Designing a minibinder against a Sulfitobacter phosphatase domain protein

The target was a protein from Sulfitobacter containing a tyrosine-specific protein phosphatase domain, and the sequence used may represent just one domain. Its binding site consisted of a beta strand available for backbone pairing, flanked by helices and loops bearing many hydrophobic side chains.

Target sequence: MARPLAIHRDLQAIQRSGVNTVVSLLEPTEAENVGLAKQGETCAELGLAFINHPIRDMHLPQPNSFAALAGGLASRMRNGEHVAVHCFASIGRSGMLSCAILGHFGYGPDTAIEHVSKMRGVPVPDTTEQAAFIREILEKPTTAS

Starting binder, 89 residues: MDEERVRRLFDKLAREYGGRRVMALTIIVEDEEPVFVYGYEFEKDGEQKVLFLAYNPDRDRYFLFTIENGFEELDTLEEFKEAVRRRYQ

Co-folded model of the target and the binder:
């Protein structure tokens, strides 16, 4: 079976593009099945920071740790880092993280979902539950708005 | 266009108007093309503003937007450059 050449499978190309930090949302078994079991080791050899935050495909992450991840990545980017986030098979997981990151740049949830969906050309995220999760973690307290 | 060329192009466009990069995010899904998203902070009329520039190589589409939902999708590089110029002016 021919595998398409994708940027997250060619870490040298990712490094040359200016990426400093690679975030994988794959579960360990999933990473193994697609040939990425040693991605962290390869990142280290290339001087890339590697973060694995496993989320089962089509499912939700843990809210507090996911919010902390998004905030940390936003801080890294404000400090000049270039972050690549990836998953596999579906767009929902990377979609949730992308929206959460945009929240740290001032986005409300509906706008973040709309812009990411438009940029990708398909609805993001994959499930109603994932969309509700994005709204929950990006929700600002309702006040005298 | 590959990511390195996109980054250089967007950085160059932003520098022409005093913008400095504050976000660089590449969104990758194996079964779809990556999306490259860059945020540039600049000063206009005494205020700090962020303009987001993005490119989807699979769709060959350029995007620019702000948090105020000023989203534009452009089909060509020339239209995109013109749209960027309008936002900085």
């Amino acid at each position: 079976m021919a595998r398409p050449l994708a940027i997250h499978r060619d870490l040298q190309a990712i490094q040359r593009s200016g990426v400093n930090t690679v975030v994988s949302l794959l579960e360990p078994t999933e990473a193994e099945n697609v040939g990425l079991a040693k991605q962290g080791e390869t990142c280290a050899e290339l001087g890339l920071a590697f973060i694995n935050h496993p989320i089962r495909d089509m499912h939700l992450p843990q809210p507090n740790s996911f919010a902390a991840l998004a905030g940390g990545l936003a801080s890294r980017m404000r400090n000049g880092e270039h972050v690549a986030v990836h998953c596999f098979a579906s767009i929902g997981r990377s979609g949730m993280l992308s929206c959460a990151i945009l929240g740290h740049f001032g986005y409300g949830p509906d706008t973040a979902i709309e812009h990411v969906s438009k940029m990708r050309g398909v609805p993001v995220p994959d499930t109603t539950e994932q969309a509700a999760f994005i709204r929950e973690i990006l929700e600002k307290p309702t006040t005298a708005s | 266009m590959d990511e390195e060329r996109v980054r250089r192009l967007f950085d160059k466009l932003a520098r022409e108007y005093g913008g400095r990069r504050v976000m660089a995010l590449t969104i990758i899904v194996e079964d779809e093309e990556p999306v490259f998203v860059y945020g540039y902070e600049f000063e206009k009329d005494g205020e700090q503003k962020v303009l987001f520039l993005a490119y989807n190589p699979d769709r060959d589409r350029y995007f620019l937007f702000t948090i105020e939902n000023g989203f534009e999708e452009l089909d060509t590089l020339e239209e995109f450059k013109e749209a960027v110029r309008r936002r900085y002016q």

All structures were computed rather than measured, as was every verdict on whether a mutation strengthened binding, weakened it or left it alone.

In the starting design, the binder's first strand paired with the target's strand, with backbone hydrogen bonds running from Ala24, Thr26 and Ile28 to target Val83 and Val85. Binder Glu3 hydrogen-bonded to target Ser17 and His82. Binder Phe52, Phe63, Phe65 and Phe71 together covered a second patch, around target Phe105, Tyr107, His115 and Met119. All mutations were made in the binder, each candidate being built on the running best.

The first candidate, Ile28Leu, was predicted to improve binding. Both residues bonded to the backbone of target Val85 and lay against His86, but leucine exchanged target Ile7 and His8 for Leu5 and Ala84. Its shape may have suited this hydrophobic spot better, although contacts also shifted elsewhere. Leu28 was carried forward into the running best.

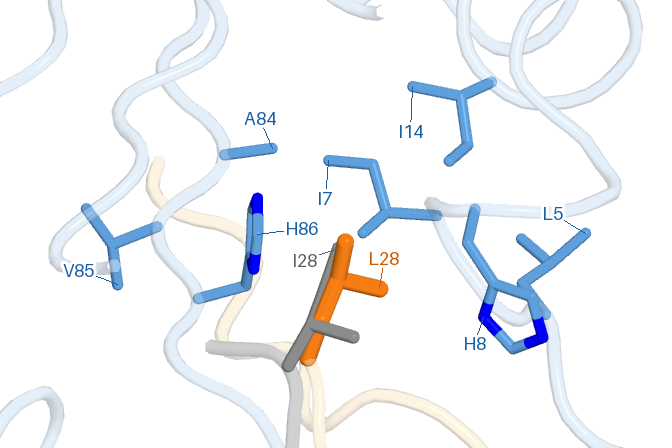
Ile28Leu, with the old side chain in gray, the new one in orange, and target residues including Leu5, Ile7, Ala84 and His86 in blue. The close-ups each come from a single predicted structure, whose polar contacts are dashed; the text goes by what most predictions agree on, which may be fewer bonds.

With Arg7Pro and Met23Lys together, predicted binding was weaker. Pro7 lost arginine's hydrogen bond to the backbone of target Ser17, and binder Glu3 lost its hydrogen bonds too. Lys23 still met target Phe105 but no longer Met77. Proline can distort a helix, and a charge is costly on a nonpolar surface, so either mutation could have been responsible. Neither was kept.

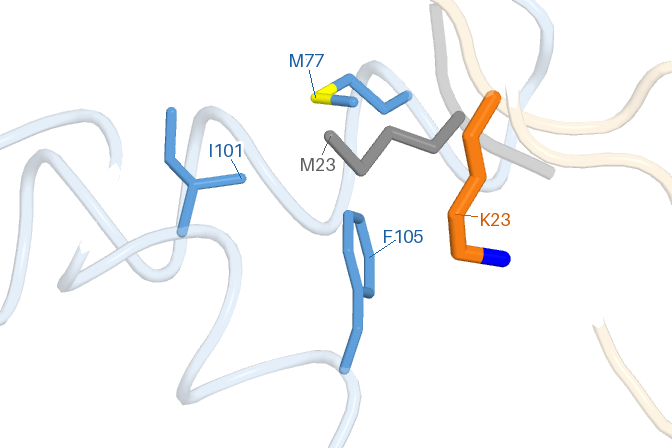
Met23Lys beside target Met77, Ile101 and Phe105.

Ile67Phe was predicted to impair binding. This loop residue stayed against target Gly106 and Tyr107, but its backbone hydrogen bond to Tyr107 disappeared, as did the contact between binder Phe65 and target Leu102. The larger ring may have displaced the loop, and it was not adopted.

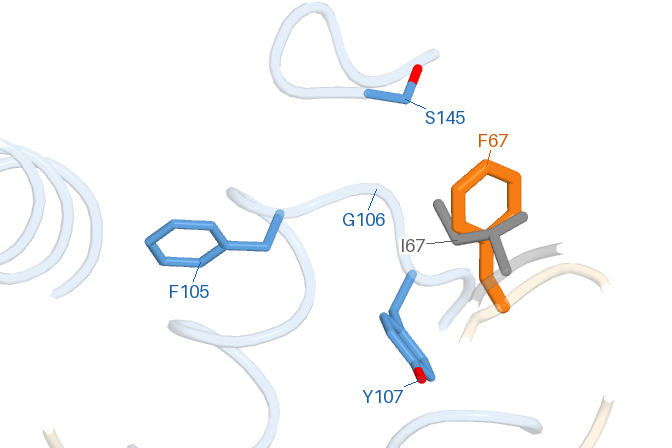
Ile67Phe with target Phe105, Gly106 and Tyr107.

Glu32Met left predicted binding about the same. In the running best, the glutamate only grazed target Pro4 and Leu5, and methionine merely brushed Arg120. Nearby binder residues gained contacts, but position 32 seemed peripheral with either side chain. Glu32 stayed.

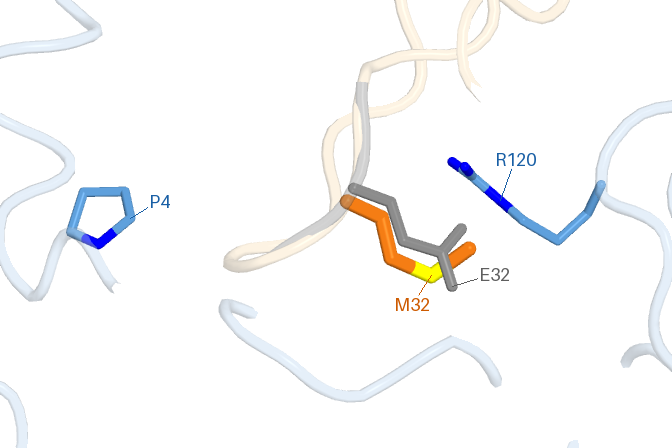
Glu32Met near target Pro4 and Arg120.

Pairing Leu25Pro with Thr26Ser made predicted binding much weaker. Leu25 had nestled among target Val83, Val85 and Ile101, whereas proline reached only Met77. Thr26 had hydrogen-bonded to target His82 and to the backbones of Val83 and Val85, and serine retained none of these bonds. Proline fits poorly in a beta strand and serine favors strands less than threonine does, so both may have helped undo the pairing. The pair was discarded.

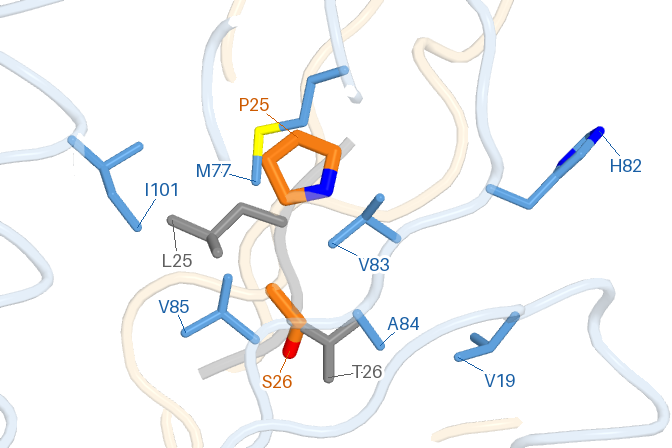
Leu25Pro and Thr26Ser with target Met77, His82, Val83, Val85 and Ile101.

Phe65Tyr made little difference to predicted binding. The ring remained against target Tyr107 and His115, giving up Leu102 and Met119 while reaching Thr111. The added hydroxyl appeared to be tolerated, but the running best kept phenylalanine. Binder Ile67 lost its hydrogen bond to target Tyr107 here too, so that loss alone probably did not explain the Ile67Phe result.

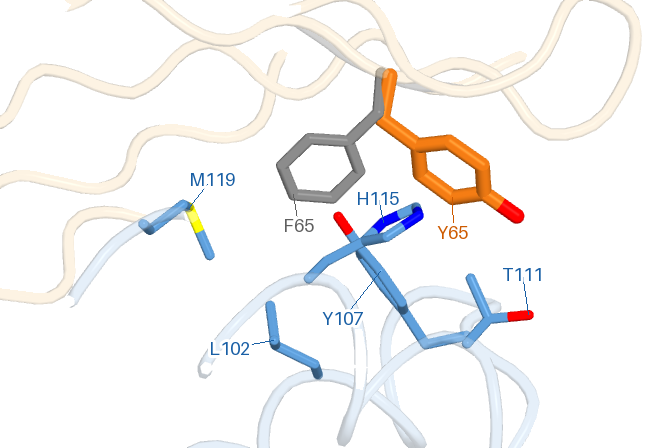
Phe65Tyr among target Leu102, Tyr107, Thr111, His115 and Met119.

For Leu28Phe, predicted binding was essentially unchanged. Phenylalanine preserved all of leucine's contacts and added target Ile7 and Ile14. There was evidently room for a ring, but touching more of the target brought no clear advantage, and leucine remained.

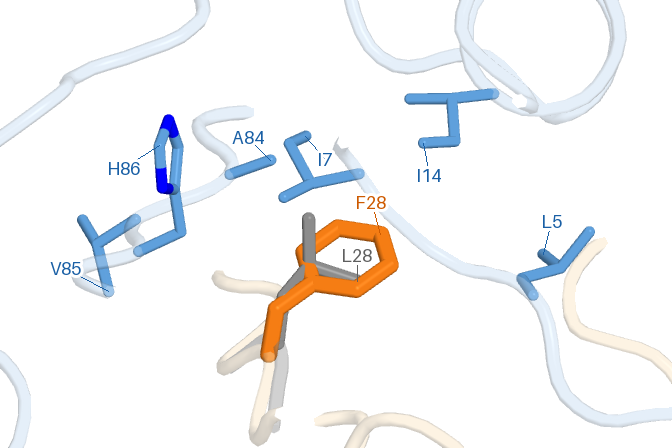
Leu28Phe with target Leu5, Ile7, Ile14, Ala84 and His86.

Phe65Val weakened predicted binding and was set aside. Valine still touched target Tyr107 and His115 but not Leu102 or Met119. Tyrosine had lost those same partners without penalty, so the likelier explanation was that a broad aromatic ring covered Tyr107 and His115 better than a short, branched side chain could.

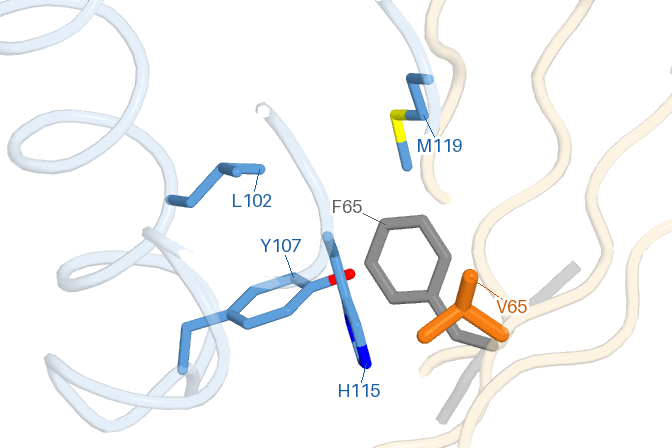
Phe65Val amid target Leu102, Tyr107, His115 and Met119.

Leu28Phe returned alongside Asp31Asn, and predicted binding held roughly steady. The ring again reached target Ile7 and Ile14, this time without Leu5. Binder residue 31, charged or neutral, only skimmed the target's N-terminal segment. The running best did not change.

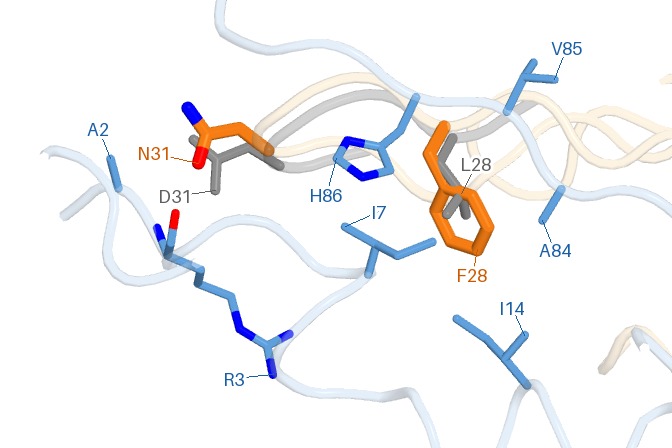
Leu28Phe and Asp31Asn with target Ala2, Arg3, Ile7, Ile14 and His86.

Leu28Val was predicted to leave binding much as it was, and it was not retained. Valine kept the backbone bond to target Val85 and the contact with His86, trading Leu5 and Ala84 for Ile7. Since valine is beta-branched like isoleucine and made similar contacts, neither branching nor those particular partners readily explained leucine's earlier advantage. The position seemed to accept hydrophobic side chains of quite different sizes.

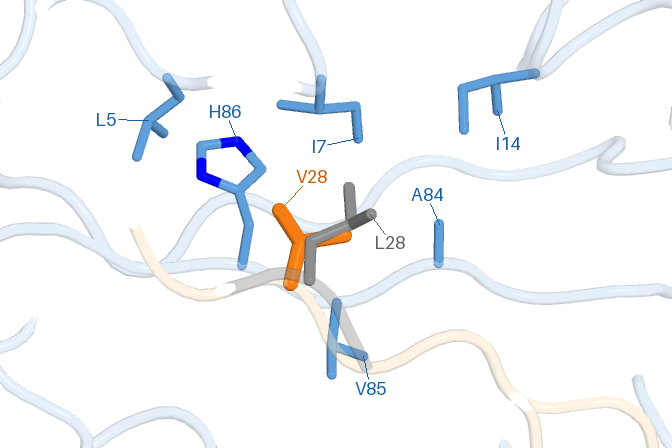
Leu28Val with target Leu5, Ile7, Ala84, Val85 and His86.

With Thr66Asp and Ile67Leu, predicted binding was stronger. Residue 66 hardly touched target Tyr107 before or after, and Leu67 reproduced isoleucine's contacts with target Gly106 and Tyr107, including the hydrogen bond. In another loop, binder Glu30 gained a backbone bond to target Phe88 and a contact with Ala89. The local contacts did not explain the gain, and neither mutation could be credited alone. Both joined Leu28 in the running best.

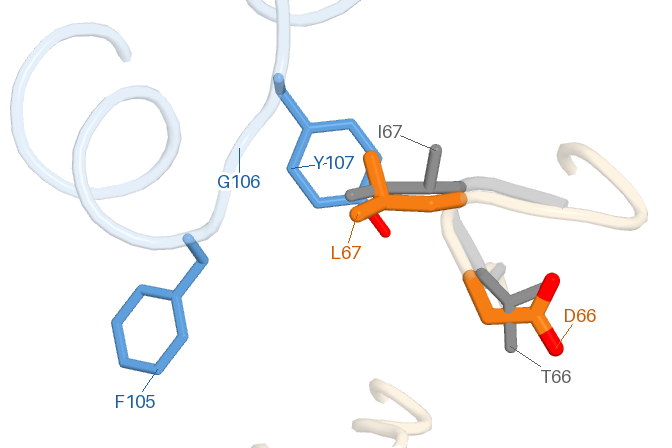
Thr66Asp and Ile67Leu beside target Phe105, Gly106 and Tyr107.

Combining Glu32Tyr with Arg59Trp had no appreciable effect on predicted binding. In the new running best, Glu32 formed a salt bridge with target Arg120, which tyrosine replaced with only glancing contacts. Trp59 kept arginine's contact with target Gly121 and also leaned on Arg120. Losses and gains may have cancelled, and neither mutation was kept.

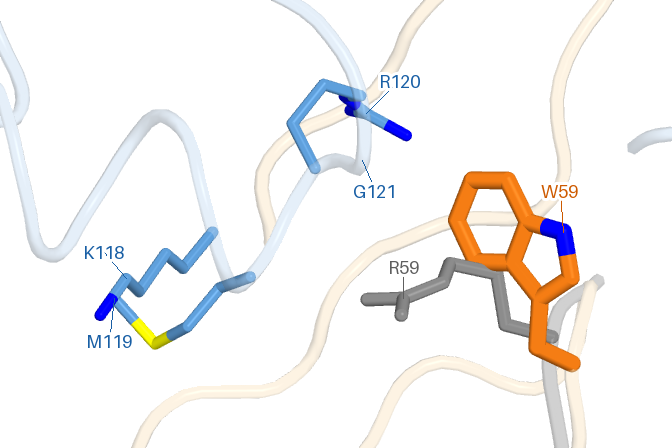
Arg59Trp with target Lys118, Met119, Arg120 and Gly121.

The candidate bearing Glu3Arg and Leu28Asn was predicted to bind more weakly. Arg3 rested on target Ile14 and Ser17 but lacked glutamate's hydrogen bonds to Ser17 and His82. Asn28 added a backbone bond to target Cys87 while losing Ile14 and Ala84. The missing hydrogen bonds, a polar amide in a hydrophobic spot, or both could have accounted for the result. The pair was dropped.

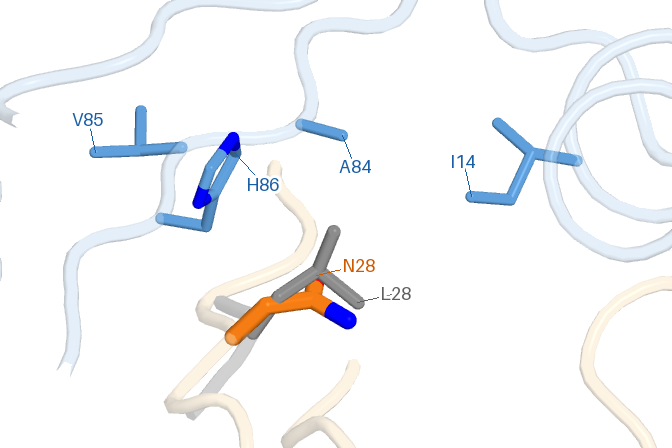
Leu28Asn with target Ile14, Ala84, Val85 and His86.

Ala24Phe with Thr26Gln was predicted to impair binding severely. Phe24 retained alanine's contacts and added target Val19, but Gln26 held only the backbone bond to Val85, losing His82, Val83 and Ala84. Binder Glu3 also lost its hydrogen bonds to target Ser17 and His82. The two larger side chains probably crowded the region around that histidine, and both were rejected.

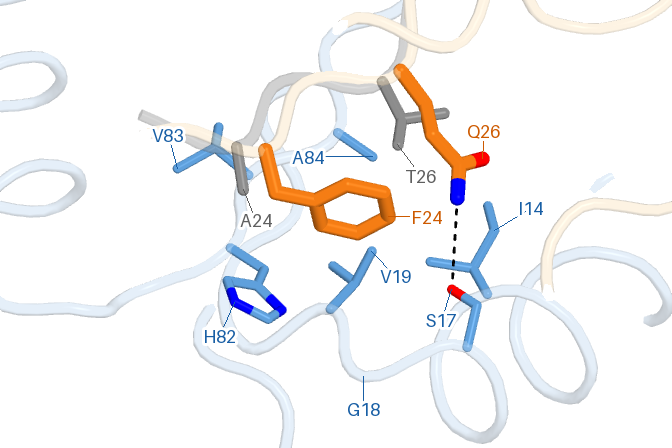
Ala24Phe and Thr26Gln among target Ser17, Val19, His82, Val83 and Ala84.

With Ala24Tyr alone, predicted binding was far weaker. The backbone bond to target Val83 survived, but alanine's contact with His82 was lost, along with binder Glu3's hydrogen bonds to target Ser17 and His82. A single bulky residue here apparently sufficed to shift the binder, suggesting that Phe24 had contributed to the previous result. Alanine stayed.

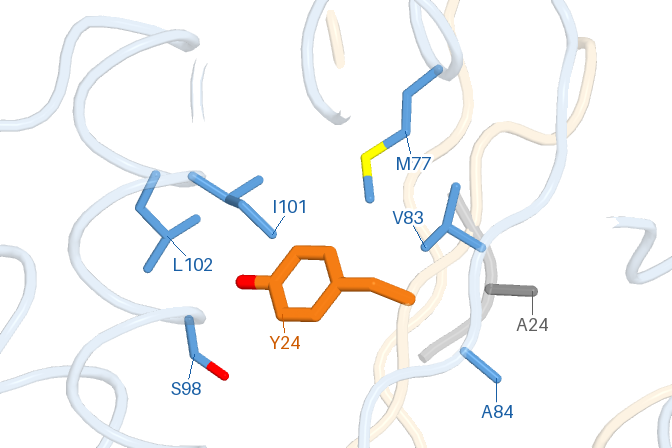
Ala24Tyr, with the old binder superimposed on the new pose, near target Met77, Val83, Ala84 and Ile101.

Leu25Phe together with Phe65Tyr gave weaker predicted binding. Phe25 added target Met77 and Ser98 to leucine's partners, and Tyr65 kept all of phenylalanine's, so the contacts offered no obvious cause. Because Phe65Tyr had been neutral in an earlier running best, crowding by Phe25 was the more plausible explanation, though it was not tested alone. Neither mutation was carried forward.

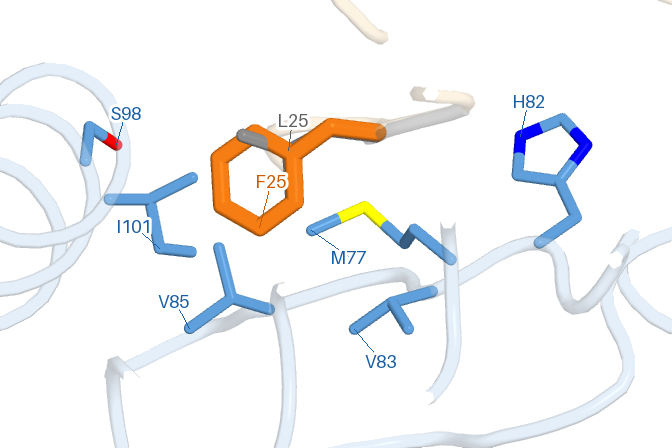
Leu25Phe among target Met77, Val83, Val85, Ser98 and Ile101.

After Asp31Trp, predicted binding was about level with that of the running best. Aspartate had made no lasting contact, whereas tryptophan touched target Leu5, Leu11, Ile14, Val22, Leu36, Gln39 and His86 and hydrogen-bonded to Gln39. Meanwhile, binder Leu25 lost target Val85, binder Leu28 lost target Ile14, and binder Glu30 changed hydrogen-bond partners. The rearrangement may have offset the new packing, and tryptophan was not adopted.

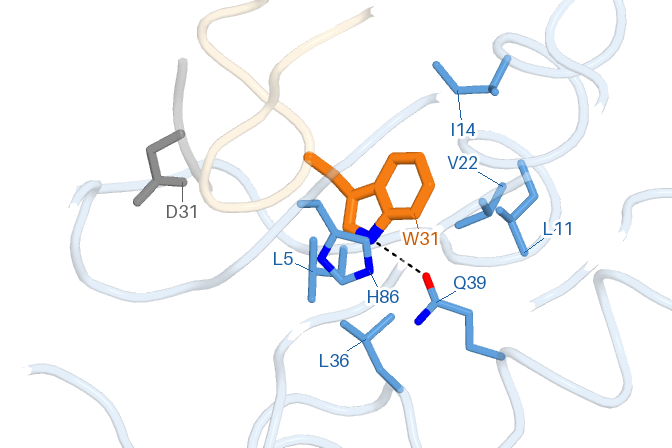
Asp31Trp, with the old binder superimposed on the new pose, among target Leu5, Leu11, Ile14, Leu36, Gln39 and His86.

The best design overall carried Ile28Leu, Thr66Asp and Ile67Leu. Its predicted binding was stronger than that of the starting design, and its interface was modelled with confidence.

Final binder: MDEERVRRLFDKLAREYGGRRVMALTILVEDEEPVFVYGYEFEKDGEQKVLFLAYNPDRDRYFLFDLENGFEELDTLEEFKEAVRRRYQ

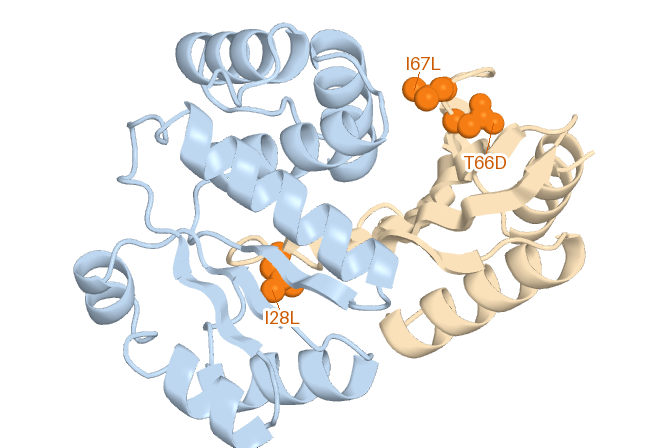
The final complex, with the target in pale blue, the binder in pale orange, and side chains that differ from the start as orange spheres.

Taken together, the predictions favored a binder whose residues 24 to 28 formed an intact strand paired with target Val83 and Val85. Along it, they favored a small residue such as alanine at 24, leucine at 25, threonine at 26 to hydrogen-bond with target His82, and a hydrophobic residue at 28, where leucine, phenylalanine and valine fared alike. Binder Glu3's hydrogen bonds to target Ser17 and His82 appeared worth preserving. On the second patch, the predictions favored an aromatic ring at binder position 65, against target Tyr107 and His115, followed by aspartate and leucine as a pair at 66 and 67.

The predictions argued most strongly against a bulky ring at binder position 24 and against the paired changes that broke the strand's backbone bonds. They also disfavored valine at 65 and phenylalanine at 67. Arginine at 3, proline at 7, lysine at 23, phenylalanine at 25 and asparagine at 28 were suspect, though each was seen only alongside another mutation. Binder loop positions 31, 32 and 59 tolerated the substitutions tried, but extra contacts there did not translate into stronger predicted binding.